The target is an antibiotic biosynthesis monooxygenase from Agromyces. Its site is a helical stretch of charged and hydrophobic residues, together with nearby loop and strand positions.

Target sequence: MFIHMSIHVPNPGFEQAVLASMNRVRLAALGTPGLVHIGPWREDGGGRIVGIAMWESRALWEAALPGLFAIAEADDPDGAWHASPPERILLEDAWVMPPDDLVD

The binder is an antibody Fv, starting from: VH: QITLKESGPTLVKPTQTLTLTCSFSGFSLAEDEADVGWIRQPPGKALEWLALILVAGVAFHTTSLKTRLTISKDTSKNQVVLTMTNMDPVDTATYYCARIDIFGPKPRDALQIWGQGTTVTVSS VL: ELVLTQPPSVSAAPGQKVTISCSGSSSSLGRRQLSWYQQLPGTAPKLLIYDNNKRPSGIPDRFSGSKSGTSATLGITGLQTGDEADYYCGTFDQSEMQYVFGGGTELTVL

Folding the sequences together gives this model.
């Protein structure tokens, strides 16, 4: 399991545009091989917007990058919604499955 | 102390397949995160981008050479391998590998470390 | 497709200042960070400027970079004969998943 997170701090007045674009990315990404979940999240009690995408593997995320970029670039071609690029956080599984010889 | 070194034949004949190897020292492809690129430079000409391989092994190739290029990782040998089919005299160039970080947590979008290059001549 | 355009050559006297321009063919230059590379005669290129204006360790502060809109500039002050080299701008074109170089600029110190 691989997770890509993006942390967005939009320029003032662009929060709804960023959310609308991230929802367009979510809808367009449905059915992509290896995608488990994708969507925007609001920080509870804060102003940040967090994109979270869960993938079966890092390789499947890497293969999907061109398609995901195409939508975001169409929505904000000049990058004007952000003063700086969103921070990226990449996560892997840290939990352990019980051995196969365990009986439930 | 991280170094990259290209290796392979210095002379190939037209139509042959070129195989170049980029070997890493002071860095582990299995344990550390880095994207790797290949670049070439014909004698007296500009740098030309060839291919990118990402951490998990997914590759992207320059469009004009896409059908001729294959790039792969061999993490057990700490190597990246470029293969280019159907070589022609116009492919005579110095070939470089370089370390880049585009899709990591804090990307620099820069070819941070270059190999010294290997010159390949394509001639009958 | 992003194209980066540089002047083919520039020249200036020792001790002078020179600038090298890098112009993008599209607004996509504004989406990723731009780098500059120095290639001394007979050597591999090396990273000179990254993140538009930052110097790697060991690069003297007489080298500077800037980027605005679809254009970028490399500045070199206090020119030395050892600065004679080819200079390339470069950035990642994420729409094509390719790194892009400018055509290069030959600096002559006269």

Residues are numbered sequentially along each chain, not by an antibody scheme. Every structure and binding outcome here is predicted, and none is measured. Each variant is compared with its parent, the best design so far.

## Variant 1: heavy Ala56Val

Heavy Ala56Val is predicted to diminish binding sharply. In CDR-H2, the alanine lies against target Arg58 and Ala59 and makes a backbone hydrogen bond to target Glu62. The variant cannot be placed reliably, which suggests that a branched side chain is too bulky this close to the helix.

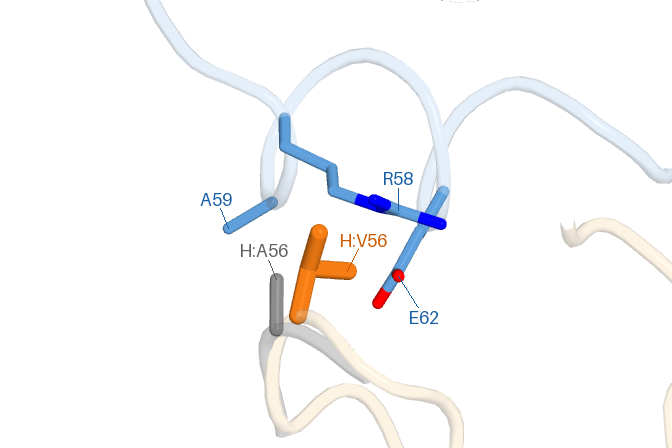
Heavy Ala56Val laid onto the parent's pose, with the old side chain gray, the new one orange, and target Arg58, Ala59 and Glu62 blue. Dashes in these pictures mark polar contacts in a single prediction; some don't hold up in repeat predictions, and the text doesn't count them.

## Variant 2: heavy Phe103Pro

With heavy Phe103Pro, predicted affinity is much lower. The parent's CDR-H3 ring covers target Leu65 and Phe69, while the variant has no dependable binding mode. Proline probably gives up that hydrophobic packing and may also bend the loop.

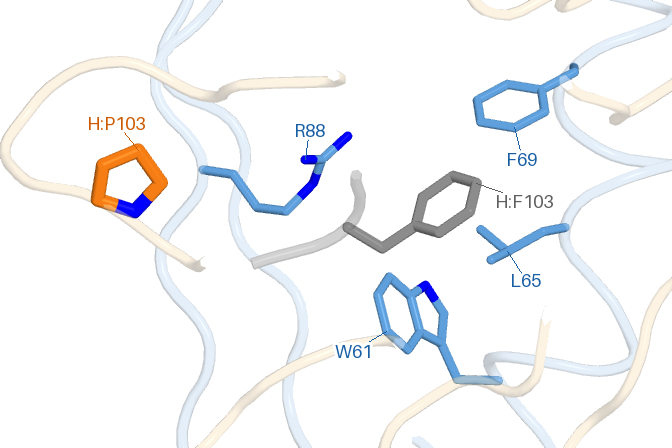
Heavy Phe103Pro on the parent's pose, with target Trp61, Leu65, Phe69 and Arg88.

## Variant 3: heavy Val58Tyr

Predicted affinity is far lower for heavy Val58Tyr. This CDR-H2 valine touches target Ala59 and Glu62, with a backbone hydrogen bond to the latter. No convincing complex forms with tyrosine, perhaps because its large ring pushes the loop off the helix.

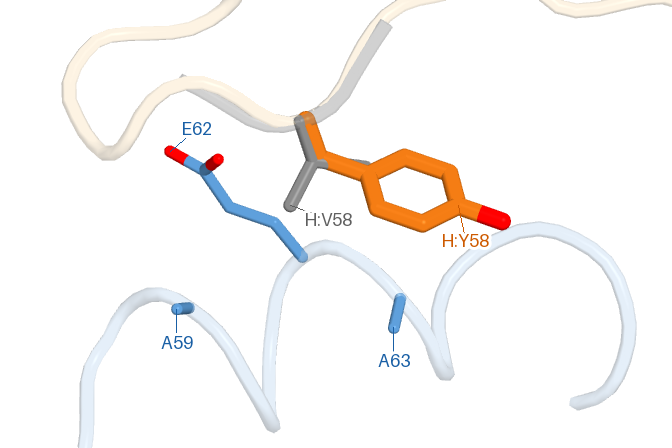
Heavy Val58Tyr beside target Ala59, Glu62 and Ala63.

## Variant 4: heavy Val55Thr/light Gln94Glu

Heavy Val55Thr/light Gln94Glu is predicted to boost binding and becomes the parent. In CDR-H2, the similarly shaped threonine keeps valine's packing against target Arg58 and its backbone hydrogen bond to target Glu62. In CDR-L3, glutamate stays against target Phe69 but loses glutamine's packing and hydrogen bond with target Glu73.

Light Ser95 now hydrogen-bonds to that glutamate, and light Gln33 reaches target Pro85, although light Asp93 brings a like charge near target Glu73. The rearranged light-chain contacts may account for the gain, but neither mutation can be credited alone.

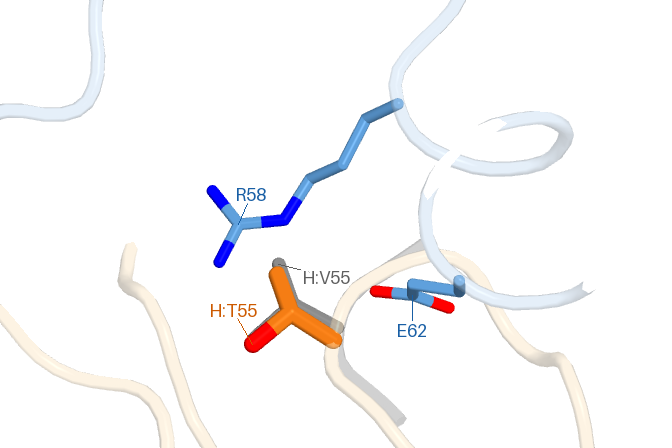
Heavy Val55Thr with target Arg58 and Glu62.

## Variant 5: heavy Leu54Met

Heavy Leu54Met leaves predicted affinity about the same. The CDR-H2 leucine rests against target Glu62, and the longer methionine also reaches target Leu65. The added contact brings no clear benefit, so leucine stays.

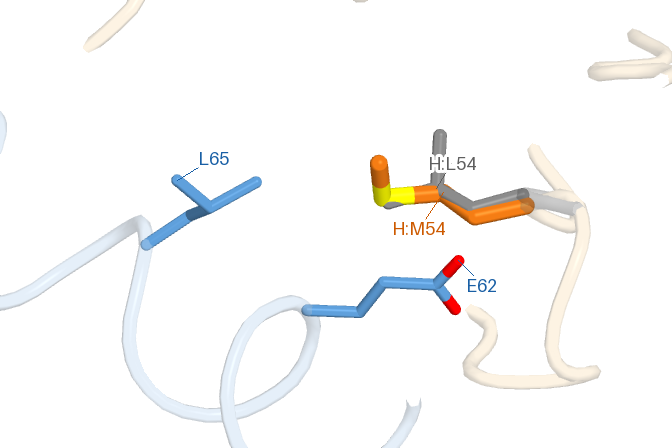
Heavy Leu54Met near target Glu62 and Leu65.

## Variant 6: light Arg31Lys

Light Arg31Lys is predicted to diminish binding greatly. From CDR-L1, arginine lies along target Ala72, Glu73 and Pro77 and hydrogen-bonds to the backbone of target Asp76. Lysine keeps the charge yet yields no reliable placement, so arginine's flat guanidinium group, with its several hydrogen-bond donors, probably matters.

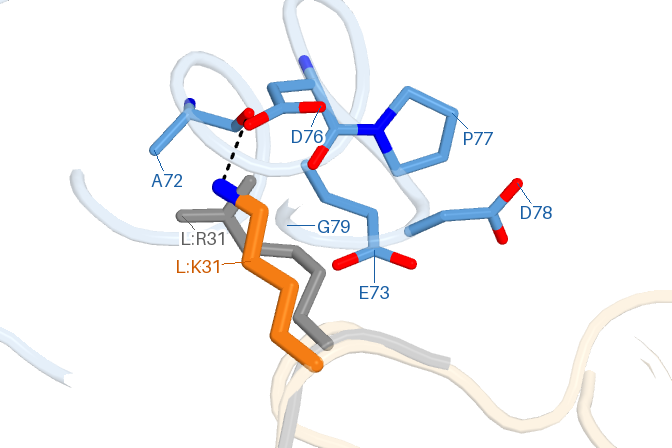
Light Arg31Lys among target Ala72, Glu73, Asp76, Pro77 and Asp78.

## Variant 7: heavy Ala56Val

Heavy Ala56Val, now made in the parent from variant 4, again gives much lower predicted affinity. Alanine has the same contacts with target Arg58, Ala59 and Glu62, and valine again leaves the pose uncertain. Threonine next door does not seem to make more room.

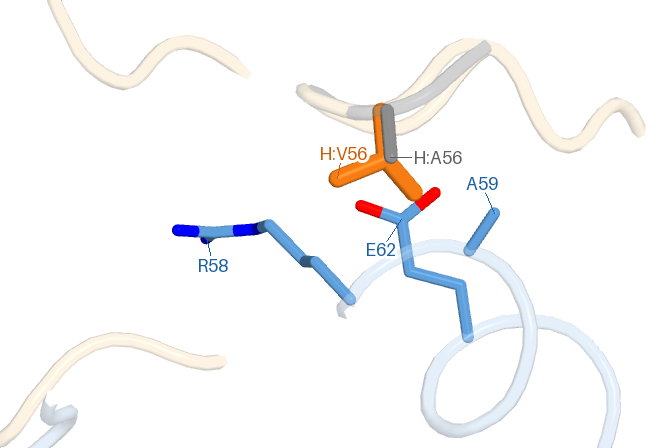
Heavy Ala56Val overlaid on the parent's pose, with target Arg58, Ala59 and Glu62.

## Variant 8: heavy Gln112Asp

Predicted affinity is higher with heavy Gln112Asp, and the mutation is carried forward. Neither residue at this CDR-H3 position holds a lasting contact with the target, but heavy Lys106 now meets target Glu87. An indirect effect on loop shape is plausible, though the contacts do not establish the cause.

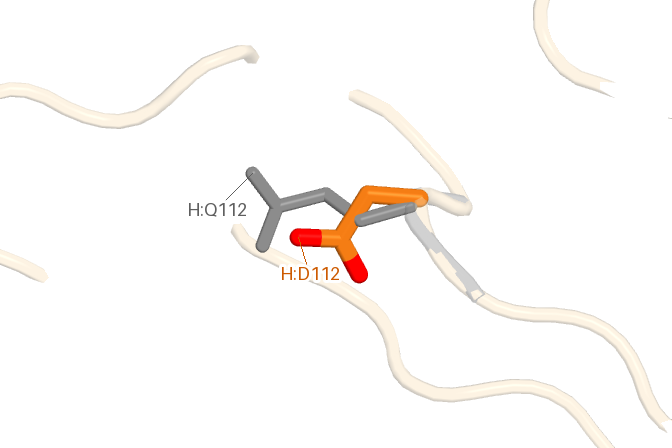
Heavy Gln112Asp, with no target residue close enough to draw.

## Variant 9: heavy Ile102Leu

For heavy Ile102Leu, predicted affinity is essentially unchanged, and the parent stands. Both CDR-H3 residues make a backbone hydrogen bond to target Arg88, which asks little of side-chain branching. Shifts elsewhere may offset one another: for example, heavy Phe103 gains target Trp61, while heavy Pro105 loses its backbone bond with target Arg88.

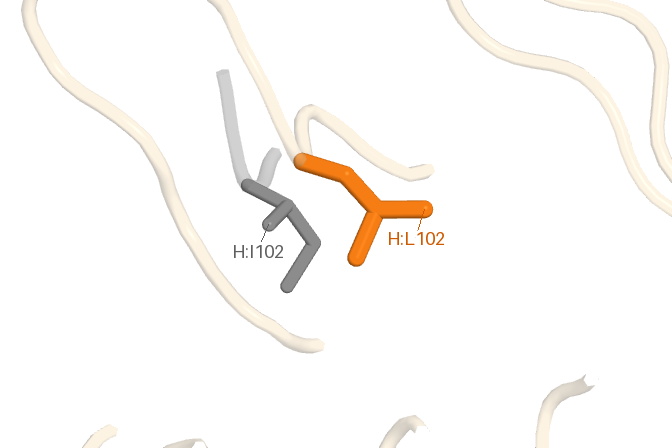
Heavy Ile102Leu, with no target residue within drawing range.

## Variant 10: heavy Phe60Met

Heavy Phe60Met is predicted to diminish binding. Both side chains contact target Pro66 from CDR-H2, but an aromatic face may suit the proline ring better than a flexible chain does. Some packing is gained elsewhere, yet hydrogen bonds to the target backbone disappear: from heavy Pro105 to Arg88, and from light Arg31 to Ala72 and Asp76. These losses may contribute.

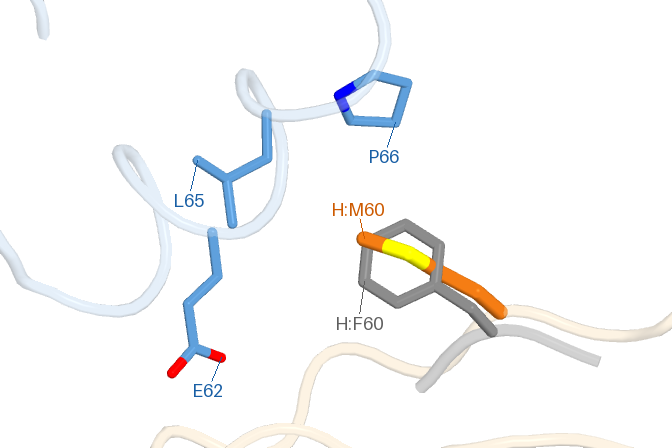
Heavy Phe60Met with target Glu62, Leu65 and Pro66.

## Variant 11: heavy Leu54Met/Pro105Leu

Heavy Leu54Met/Pro105Leu has little effect on predicted affinity and is not kept. Methionine adds target Trp61 and Leu65 to the existing Glu62 contact. The new CDR-H3 leucine keeps proline's backbone bond with target Arg88 and also touches target Glu87. Heavy Ile102 loses its own bond to target Arg88, possibly cancelling the extra packing.

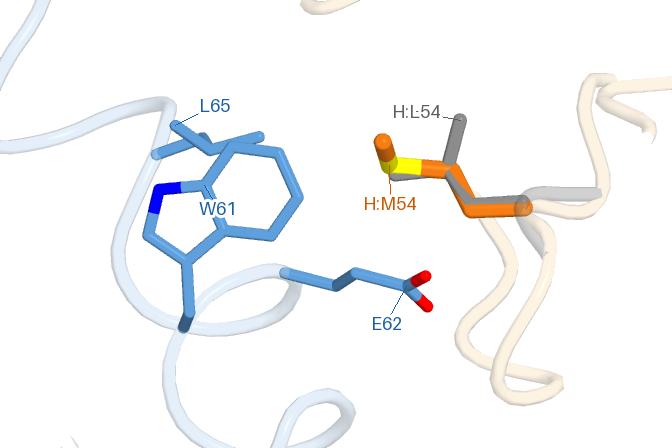
Heavy Leu54Met beside target Trp61, Glu62 and Leu65.

## Variant 12: light Asp93Val

Light Asp93Val is predicted to boost binding, making this the new parent. The CDR-L3 aspartate sits near target Glu73, whereas valine has no persistent target contact, so relief of charge repulsion is the likely explanation. Meanwhile heavy Ala56 and Phe103 gain packing with target Glu62 and Trp61, respectively, and heavy Pro105 and Lys106 release target Arg88 and Glu87.

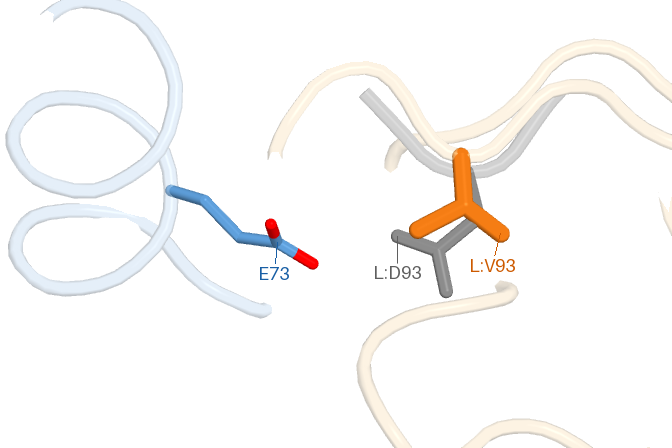
Light Asp93Val and target Glu73.

## Variant 13: heavy Phe103Arg/light Gly30Asp

With heavy Phe103Arg/light Gly30Asp, predicted affinity is lower. The phenylalanine nestles among target Trp61, Leu65, Phe69 and Arg88, while arginine only grazes target Arg58, Arg88 and Leu90. In CDR-L1, glycine and aspartate alike just brush target Asp78. Light Met97 also loses target Phe69. Putting a charge in place of the ring is a plausible cause, but the two mutations are not tested separately.

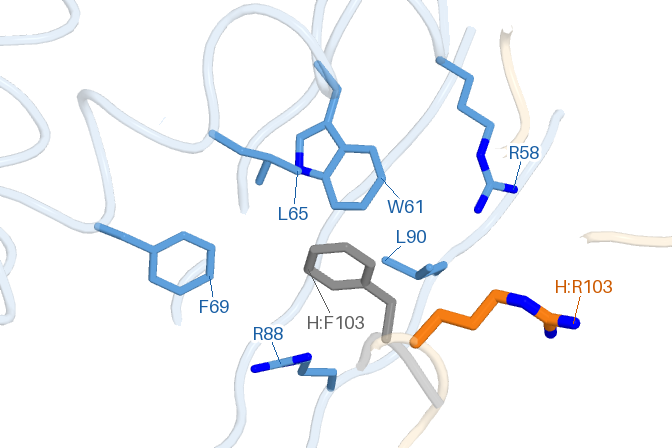
Heavy Phe103Arg among target Arg58, Trp61, Leu65, Phe69, Arg88 and Leu90.

## Variant 14: heavy Glu33Asp

Predicted affinity holds roughly level with heavy Glu33Asp, so glutamate remains. The shorter CDR-H1 side chain stops packing against target Arg58 but preserves the salt bridge, suggesting that either acid serves here.

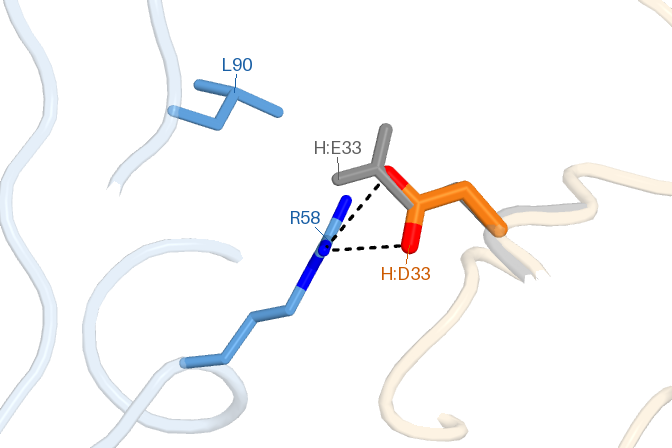
Heavy Glu33Asp near target Arg58 and Leu90.

## Variant 15: light Gln33Ile

Light Gln33Ile makes no clear difference to predicted affinity and is not adopted. The CDR-L1 glutamine leans on target Pro85, while isoleucine finds no consistent partner. That contact appears dispensable.

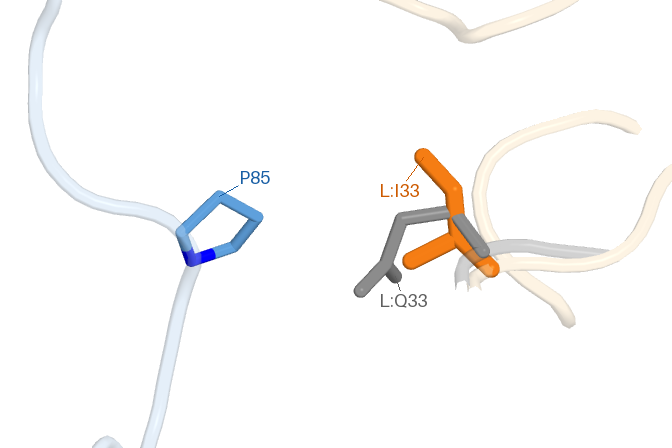
Light Gln33Ile and target Pro85.

## Variant 16: heavy Leu54Glu/light Ser95Ile

Heavy Leu54Glu/light Ser95Ile is predicted to diminish binding severely. In the parent, the leucine contacts target Glu62, and the serine touches target Ala70 and hydrogen-bonds to target Glu73. The variant has no trustworthy pose. Glutamate would set one acid against another, and isoleucine would replace a bonding hydroxyl with bulk, so either or both may be responsible.

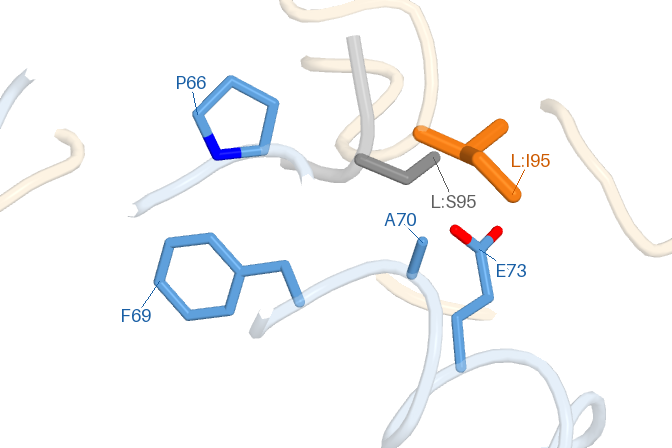
Light Ser95Ile on the parent's pose, with target Pro66, Phe69, Ala70 and Glu73.

## The final design

The best design is variant 12, carrying heavy Val55Thr/Gln112Asp and light Asp93Val/Gln94Glu. Its predicted affinity is much higher than that of the starting design, and its interface is modelled with confidence.

Final sequence: VH: QITLKESGPTLVKPTQTLTLTCSFSGFSLAEDEADVGWIRQPPGKALEWLALILTAGVAFHTTSLKTRLTISKDTSKNQVVLTMTNMDPVDTATYYCARIDIFGPKPRDALDIWGQGTTVTVSS VL: ELVLTQPPSVSAAPGQKVTISCSGSSSSLGRRQLSWYQQLPGTAPKLLIYDNNKRPSGIPDRFSGSKSGTSATLGITGLQTGDEADYYCGTFVESEMQYVFGGGTELTVL

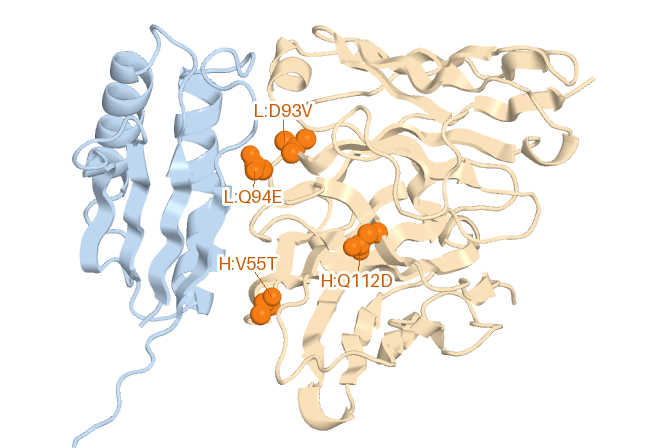
The final complex, with the target pale blue, the binder pale orange and the side chains that differ from the start as orange spheres.

## What this target wants

The predictions favor a compact CDR-H2 against target Arg58, Ala59 and Glu62. Heavy Thr55, Ala56 and Val58 all make backbone hydrogen bonds to that glutamate, and an acid at heavy 33 pairs with the arginine. Heavy 54 accepts leucine or methionine.

On the hydrophobic part of the helix they favor aromatic rings: heavy Phe103 against target Trp61, Leu65 and Phe69, and heavy Phe60 on target Pro66, with light Met97 alongside.

The target's acidic stretch from Glu73 to Asp78 is best met by arginine at light 31 and an uncharged residue at light 93. In the final model, light Arg32 and Ser95 engage target Glu73, while light Glu94 forms a salt bridge with target Arg88. Aspartate is favored at heavy 112, apparently indirectly.

The predictions argue against added bulk at heavy 56 or 58, loss of either aromatic ring, and lysine at light 31. They also disfavor an acid at heavy 54 combined with isoleucine at light 95.